User: The target is the SecY-interacting protein from Aliagarivorans.

Target sequence: MLQHALGPIEQFFERLSNNSQPLEDYDPQWLSPCIETSDEPTPQHWRAHKRAQAGDFSGVESALELTLRAEIKRYYGSYFAGEVVGQWAEKRVELVTVWNEQDFEYLLENLIGHLLMQQRLKQAPSVFVASTDDEMQVISVLNNTGEVVLEQLGRGVMEVLSPSLDEFLQALQLTS

Starting minibinder: MRERVRLEVTDLDTGRSVKILVAYRALAKIFVHYIRQLLPDANIRITISPAEHPEPPNSEPYEPFFEELFEERERRRR

A model of the two together, with the target as the first chain:
Amino acid sequence: MLQHALGPIEQFFERLSNNSQPLEDYDPQWLSPCIETSDEPTPQHWRAHKRAQAGDFSGVESALELTLRAEIKRYYGSYFAGEVVGQWAEKRVELVTVWNEQDFEYLLENLIGHLLMQQRLKQAPSVFVASTDDEMQVISVLNNTGEVVLEQLGRGVMEVLSPSLDEFLQALQLTS
Amino acid sequence: MRERVRLEVTDLDTGRSVKILVAYRALAKIFVHYIRQLLPDANIRITISPAEHPEPPNSEPYEPFFEELFEERERRRR
């Protein structure tokens, strides 16, 4: 009953929790709940780890005087994860994920900076969620519509990839 | 491990600088692109380097640092 209605974002991360993932470097100065602690500094397989308390975005929202979409907050605020690589229409996609609590704090700073600069440029708010193998591109969620888009630096939105983050993650073909 | 990079912005007129830790090099380039669009004539140096863990803290939050640069540009424009 408690997990009866997991949404697609949570289902995506639960698959990464239930299945061992590729190796991540073990750095005792950059630990994560995604890996078991060890006295041995060897790479470890990781698993996504559900946060005990969801990440808090109120600082971002008050600083920017805007409300982030619930799915953006669920994506970044519900789980810790490592490197996630997949394919979208035969192109390599790498998701932006949160490794640990300190990494979440860096993400919040990244979101504030990114959204502030968009406001200054009078651009509609969007939130990055993935990169491609093209350094001039990013995959983002448009905050106003929820669409997942391909953005090109200097050109703006080039393509709508999916009507929602839920559908984007459901269709992403993981390469691990 | 995801590659994290440190984006460091230095105001060459004052010597003040801030760091932004970003998850991927592509994301750092997005920040550089925005900064150059917003501050095309500012006397600043922007560098990208591998991140440290833990990163040394900034001496000030980066939002006020950028706000001061934006305000200076606004004063210069006519």
């Amino acid at each position: 009953m408690l997990q009866h209605a997991l949404g697609p974002i949570e289902q995506f991360f639960e698959r990464l929790s239930n299945n061992s993932q590729p190796l991540e470097d073990y750095d005792p100065q950059w630990l994560s709940p995604c890996i078991e602690t060890s006295d041995e500094p060897t790479p470890q397989h990781w698993r996504a780890h559900k946060r005990a308390q969801a990440g808090d975005f109120s600082g971002v929202e008050s600083a920017l005087e805007l409300t982030l979409r619930a799915e953006i907050k669920r994506y970044y605020g519900s789980y810790f994860a490592g490197e996630v690589v997949g394919q979208w229409a035969e192109k390599r996609v790498e998701l932006v994920t949160v490794w640990n609590e300190q990494d979440f704090e860096y993400l919040l700073e990244n979101l504030i900076g990114h959204l502030l600069m968009q406001q200054r440029l009078k651009q509609a708010p969007s939130v990055f969620v993935a990169s491609t193998d093209d350094e001039m591109q990013v995959i983002s969620v448009l905050n106003n519509t929820g669409e997942v888009v391909l953005e090109q630096l200097g050109r703006g939105v080039m393509e709508v990839l999916s009507p929602s983050l839920d559908e984007f993650l459901q269709a992403l073909q993981l390469t691990s | 491990m995801r590659e994290r990079v440190r984006l460091e912005v230095t105001d060459l007129d004052t010597g003040r600088s801030v760091k932004i830790l970003v998850a991927y090099r592509a994301l750092a380039k997005i920040f550089v692109h925005y900064i150059r669009q917003l501050l095309p004539d500012a006397n600043i140096r922007i560098t990208i380097s591998p991140a440290e863990h833990p990163e040394p803290p900034n001496s000030e939050p980066y939002e006020p640092f950028f706000e001061e640069l934006f305000e200076e540009r606004e004063r210069r424009r006519r």

All structures and binding effects here are computed, not measured.

Is binding likely to suffer with glutamine in place of Arg2 and tryptophan in place of Tyr24? In the binder's loops, Arg2 touches target Glu83 and pairs with Asp103, while Tyr24 touches target Val96 and hydrogen-bonds to the Leu95 backbone.

Expert: No, predicted binding stays about the same. Gln2 takes over the bond to target Leu95, and Trp24 meets target Val96 and Leu107, perhaps offsetting the lost salt bridge. The starting design remains the current lead.

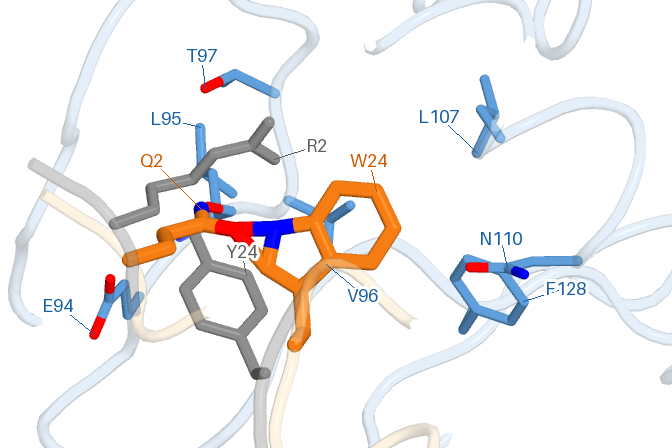
Gln2 and Trp24 near target Glu94, Leu95, Val96 and Leu107, with old side chains gray, new ones orange and target residues blue. Throughout, dashed lines are the polar contacts of just the one model drawn; a bond that most other predictions lack is treated as absent in the text.

User: True or false: valine in place of Leu38 and lysine in place of Pro54 would cost binding. Leu38, in the binder's first helix, contacts target Met117, Arg120 and Leu121; loop residue Pro54 grazes target Gln29.

Expert: True, predicted binding falls, so both are dropped. Val38 keeps the same neighbors, Lys54 makes no lasting contact, and binder Tyr24 loses its bond to target Leu95. Valine, shorter and less suited to helices, may fit poorly, but either mutation could be responsible.

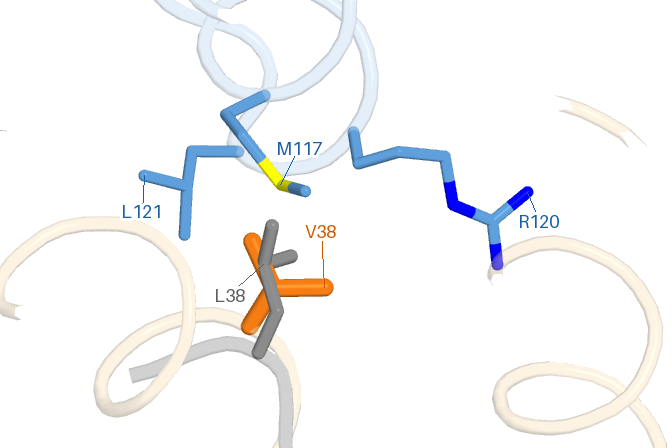
Valine in place of Leu38, beside target Met117, Arg120 and Leu121.

User: What consequence does isoleucine in place of Ala23 have? This binder loop residue only brushes target Val96 and Asn110.

Expert: Predicted binding becomes stronger, making this variant the current lead. Ile23 nestles against target Asp103, Tyr106 and Leu107 and makes a backbone hydrogen bond to Asn110. The larger hydrophobic side chain probably fills space that alanine leaves empty.

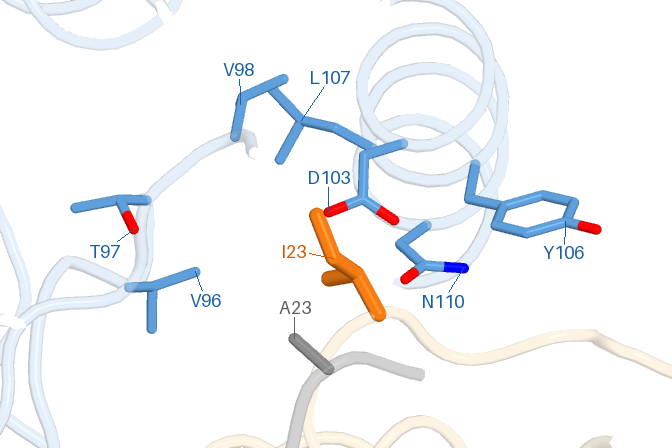
Isoleucine in place of Ala23, among target Val96, Asp103, Tyr106, Leu107 and Asn110.

User: Is the variant with serine in place of Arg2 and glutamine in place of Tyr34 a weaker or stronger partner? Arg2 now only skims the target. First-helix Tyr34 contacts target His114, Met117 and Leu121 and hydrogen-bonds to Gln118.

Expert: Apparently neither, by prediction, so the current lead stands. Ser2 grazes target Glu83. Gln34 loses target Gln118 but keeps the other neighbors and bonds to the His114 backbone, which may compensate.

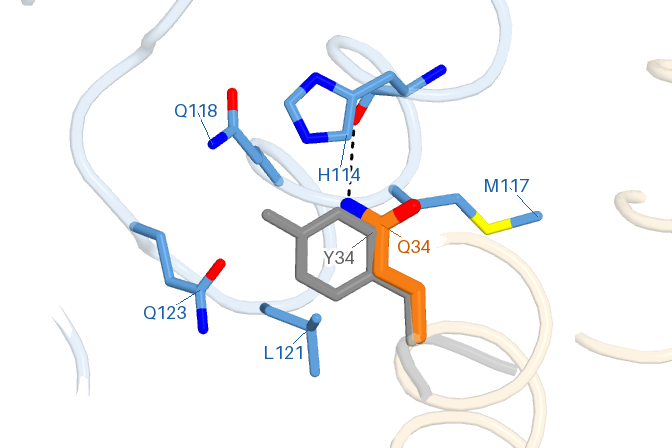
Glutamine in place of Tyr34, near target His114, Met117, Gln118 and Leu121.

User: Is threonine in place of Pro57 likely to hurt? This binder loop residue has no lasting target contact.

Expert: No, the modelled interaction stays about the same, and proline remains. Threonine makes no lasting contact either, probably explaining the indifference.

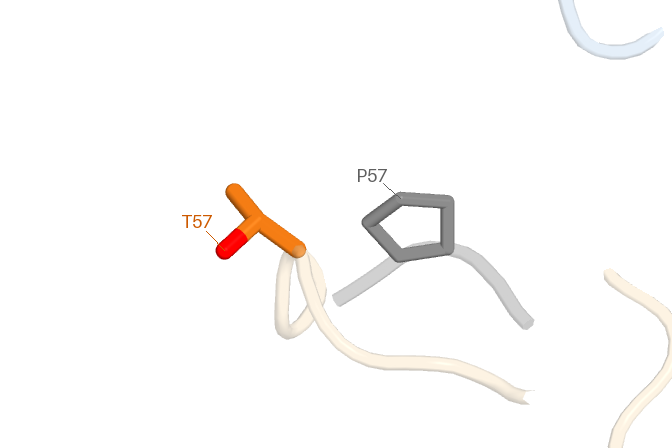
Threonine in place of Pro57, with the old binder overlaid on the new pose and no target residue nearby.

User: True or false: aspartate in place of Glu63, which rests on target Leu116 from the binder's second helix, would cost binding.

Expert: False; predicted binding is retained. The shorter Asp63 loses hold of the target, and binder Phe66 leaves target Met117, suggesting that neither contact is essential. The current lead stands.

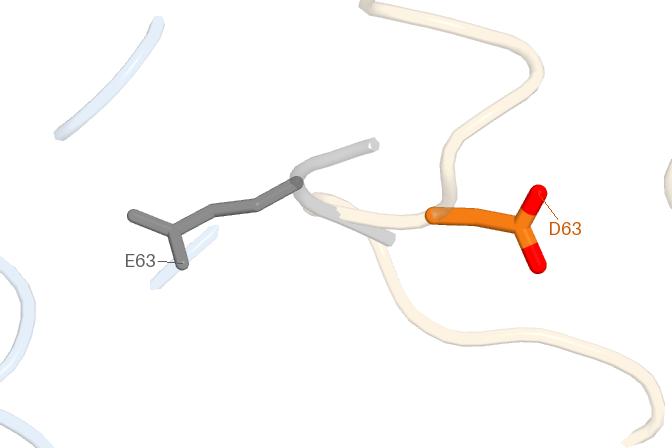
Aspartate in place of Glu63, with the old binder overlaid on the new pose and no target residue nearby.

User: What follows from aspartate in place of Glu67, a second-helix residue forming a salt bridge with target Arg120?

Expert: Computed binding is essentially unchanged, and glutamate stays. Asp67 keeps the bridge, so either length of acidic side chain seems to serve.

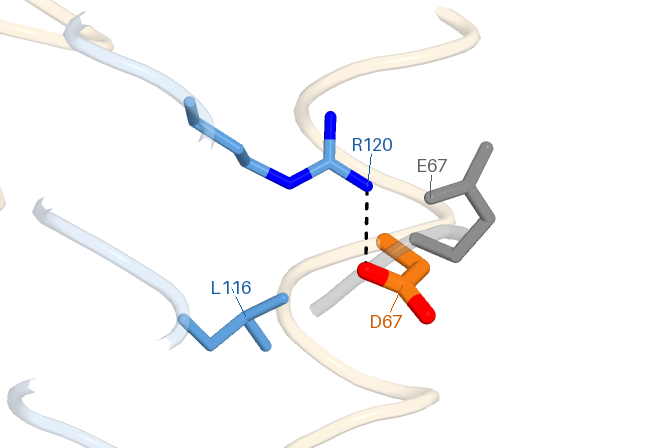
Aspartate in place of Glu67, near target Leu116 and Arg120.

User: Is the binder weaker or stronger with glutamate in place of Met1 and serine in place of Gln37? Met1 touches target Asp25 and makes a backbone hydrogen bond to Glu83; first-helix Gln37 touches target Leu121.

Expert: Neither, the predictions suggest, so neither is kept. Glu1 makes its backbone bond to target Glu94 instead, and Ser37 still reaches target Leu121, apparently an even exchange.

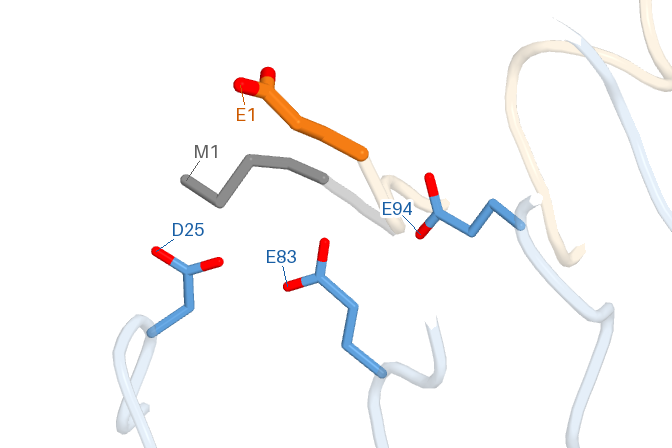
Glutamate in place of Met1, near target Asp25, Glu83 and Glu94.

User: Are lysine in place of His33 and tryptophan in place of Leu38 likely to hurt? First-helix His33 touches target Leu153 and bonds to the Gly154 backbone; binder Leu38 sits against target Met117, Arg120 and Leu121.

Expert: Yes, they are predicted to hurt, and both are dropped. Lys33 loses the backbone bond, and Trp38 loses target Leu121. Binder Tyr34 also loses its bond to target Gln118, and binder Phe70 leaves target Arg120. Tryptophan's bulk may disturb its neighbors, though its effect cannot be separated from lysine's.

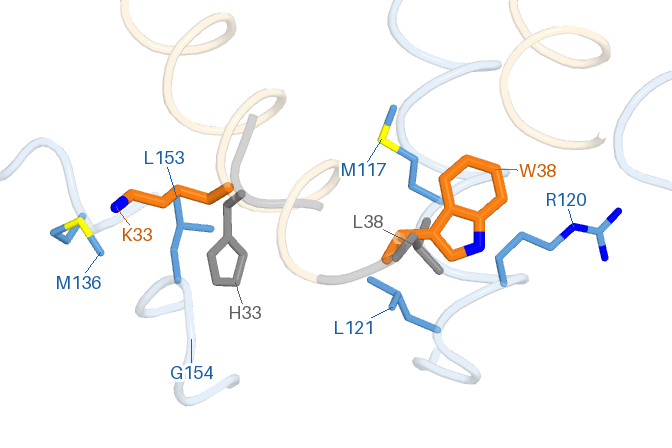
The new Trp38 and Lys33, near target Met117, Arg120, Leu121, Leu153 and Gly154.

User: True or false: alanine in place of Leu21 and tyrosine in place of Leu27 would cost binding. Leu21, on the binder's second strand, touches target Tyr106 and makes a backbone bond to Asn110; first-helix Leu27 touches target Phe128.

Expert: False; modelled binding holds, and the current lead stands. Ala21 preserves both interactions, so length there seems dispensable. Tyr27 adds contact with target Asn110 and a hydrogen bond to His114, without a net predicted gain for the pair.

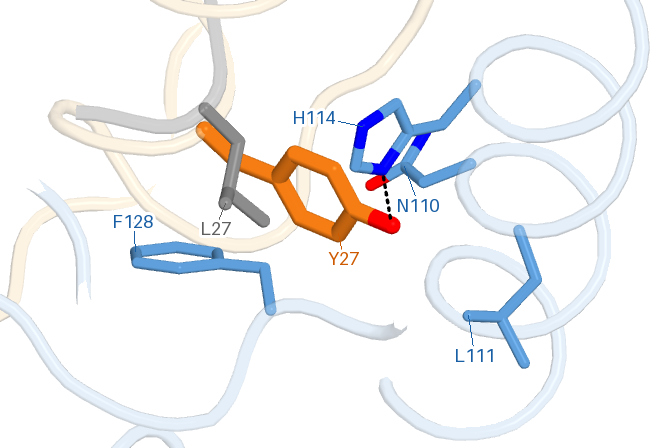
Tyrosine in place of Leu27, near target Asn110, His114 and Phe128.

User: What consequence do serine in place of Ala26 and leucine in place of Phe31 have? In the first helix, Ala26 grazes target Ser131, while Phe31 lies against target Asn110, Gly113 and His114.

Expert: Predicted binding becomes stronger, and both join Ile23 in the current lead. Ser26 still only grazes target Ser131, while Leu31 shifts to target Met117. Leucine may fit the target helix more comfortably than a rigid ring, but neither mutation is tested alone.

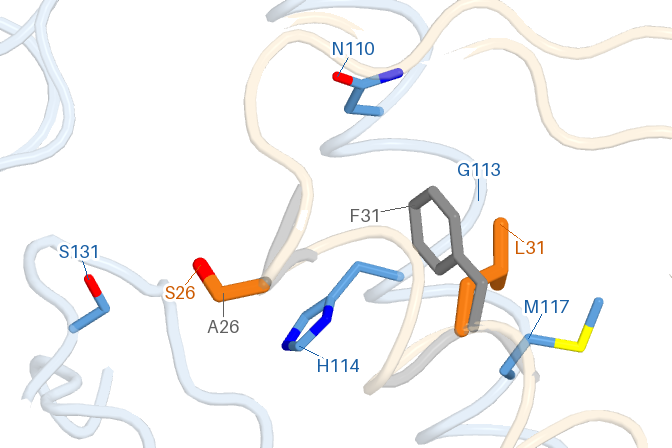
The new Leu31 and Ser26, near target Asn110, Gly113, His114, Met117 and Ser131.

User: Does valine in place of Ile30, which contacts target Val138 and Leu153 from the first helix, make a weaker or stronger partner?

Expert: Apparently neither, as modelled, so isoleucine stays. Val30 reaches both residues, suggesting that this hydrophobic patch accepts a slightly smaller side chain.

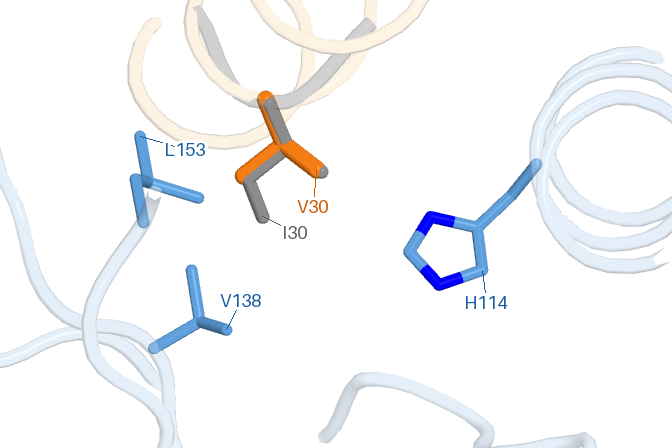
Valine in place of Ile30, near target His114, Val138 and Leu153.

User: Is arginine in place of Lys29, together with threonine in place of Pro57, likely to hurt? First-helix Lys29 forms a salt bridge with target Glu135; binder Pro57 still has no steady partner.

Expert: No, expected binding is similar, and the current lead stands. Arg29 touches target Glu135 without the bridge, and Thr57 brushes target Tyr106. The bridge may contribute little, as is common at protein surfaces.

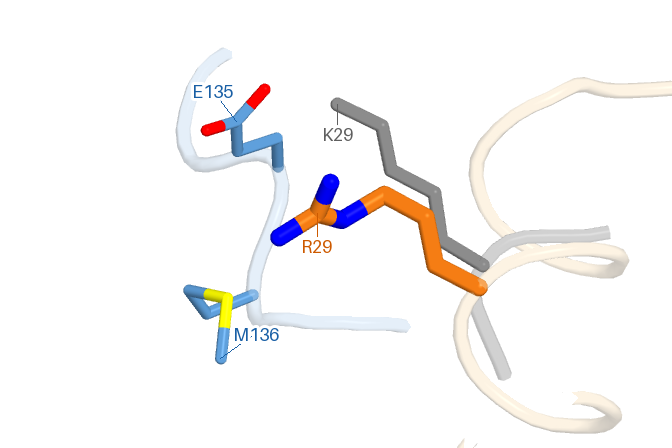
Arginine in place of Lys29, near target Glu135 and Met136.

User: True or false: glycine in place of Met1 and alanine in place of Pro40 would cost binding. Met1 now just skims target Asp25 and Glu83; binder loop residue Pro40 has no lasting contact.

Expert: True, computed binding weakens, and both are dropped. Gly1 grazes target Glu94, Ala40 finds no partner, and binder His33 loses its bond to target Gly154. Contacts at the mutated positions do not explain the loss; added backbone flexibility might.

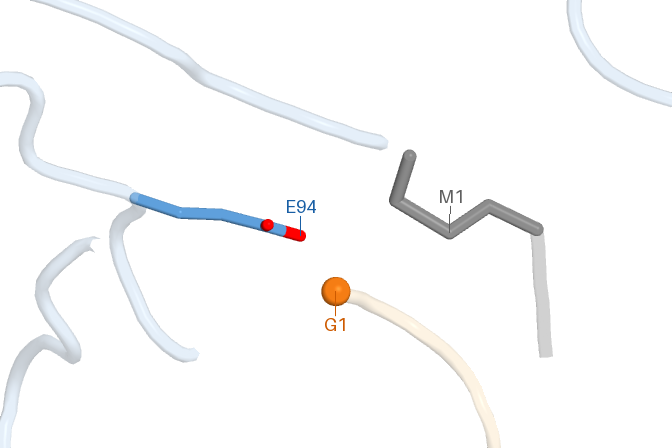
Glycine in place of Met1, near target Glu94, with the old binder overlaid on the new pose.

User: What follows from histidine in place of Val22 and methionine in place of Ile35? Second-strand Val22 touches target Asn110; first-helix Ile35 lightly meets target Met117.

Expert: Predicted binding becomes weaker, so neither is kept. His22 contacts target Trp30 and Tyr106 and bonds to Asp103, while Met35 settles against target Met117. However, binder Leu21 loses its backbone bond to target Asn110, and binder Arg4 and Ile23 leave target Trp30 and Val96, respectively. Histidine may displace this segment, though methionine could contribute.

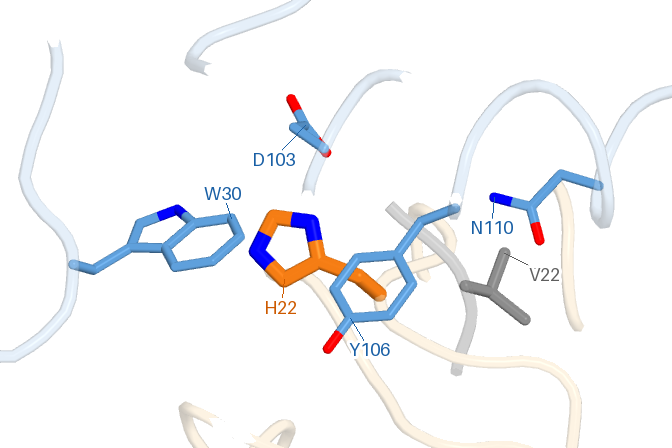
Histidine in place of Val22, near target Trp30, Asp103, Tyr106 and Asn110.

User: Which design is best overall?

Expert: The variant carrying Ile23, Ser26 and Leu31. It is predicted to be far better than the starting design, with a confidently modelled interface.

Final sequence: MRERVRLEVTDLDTGRSVKILVIYRSLAKILVHYIRQLLPDANIRITISPAEHPEPPNSEPYEPFFEELFEERERRRR

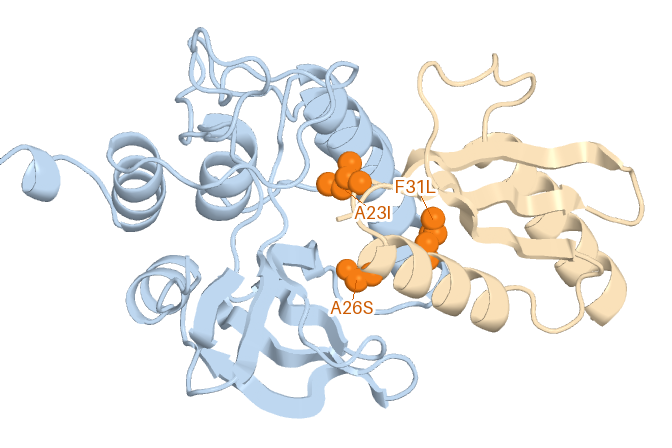
The final complex, with the target pale blue, the binder pale orange and the changed side chains as orange spheres.

User: What does this target want from a binder?

Expert: The predictions favor well-fitted hydrophobic side chains along the target's helical surface from Tyr106 to Leu121. On the binder, that means isoleucine rather than alanine at 23, leucine at 31 (supported only together with Ser26), and leucine at 38. They also favor preserving the backbone bonds from binder positions 21 and 23 to target Asn110, and the bond from binder His33 to target Gly154.

Around this core, binder position 30 accepts isoleucine or valine, 34 tyrosine or glutamine, and 67 either acid opposite target Arg120. With the caution that each comes from paired mutations, the predictions discourage valine or tryptophan at 38, lysine at 33, histidine at 22 with methionine at 35, and glycine at 1 with alanine at 40. New contacts appear to be worth little if they displace the core ones.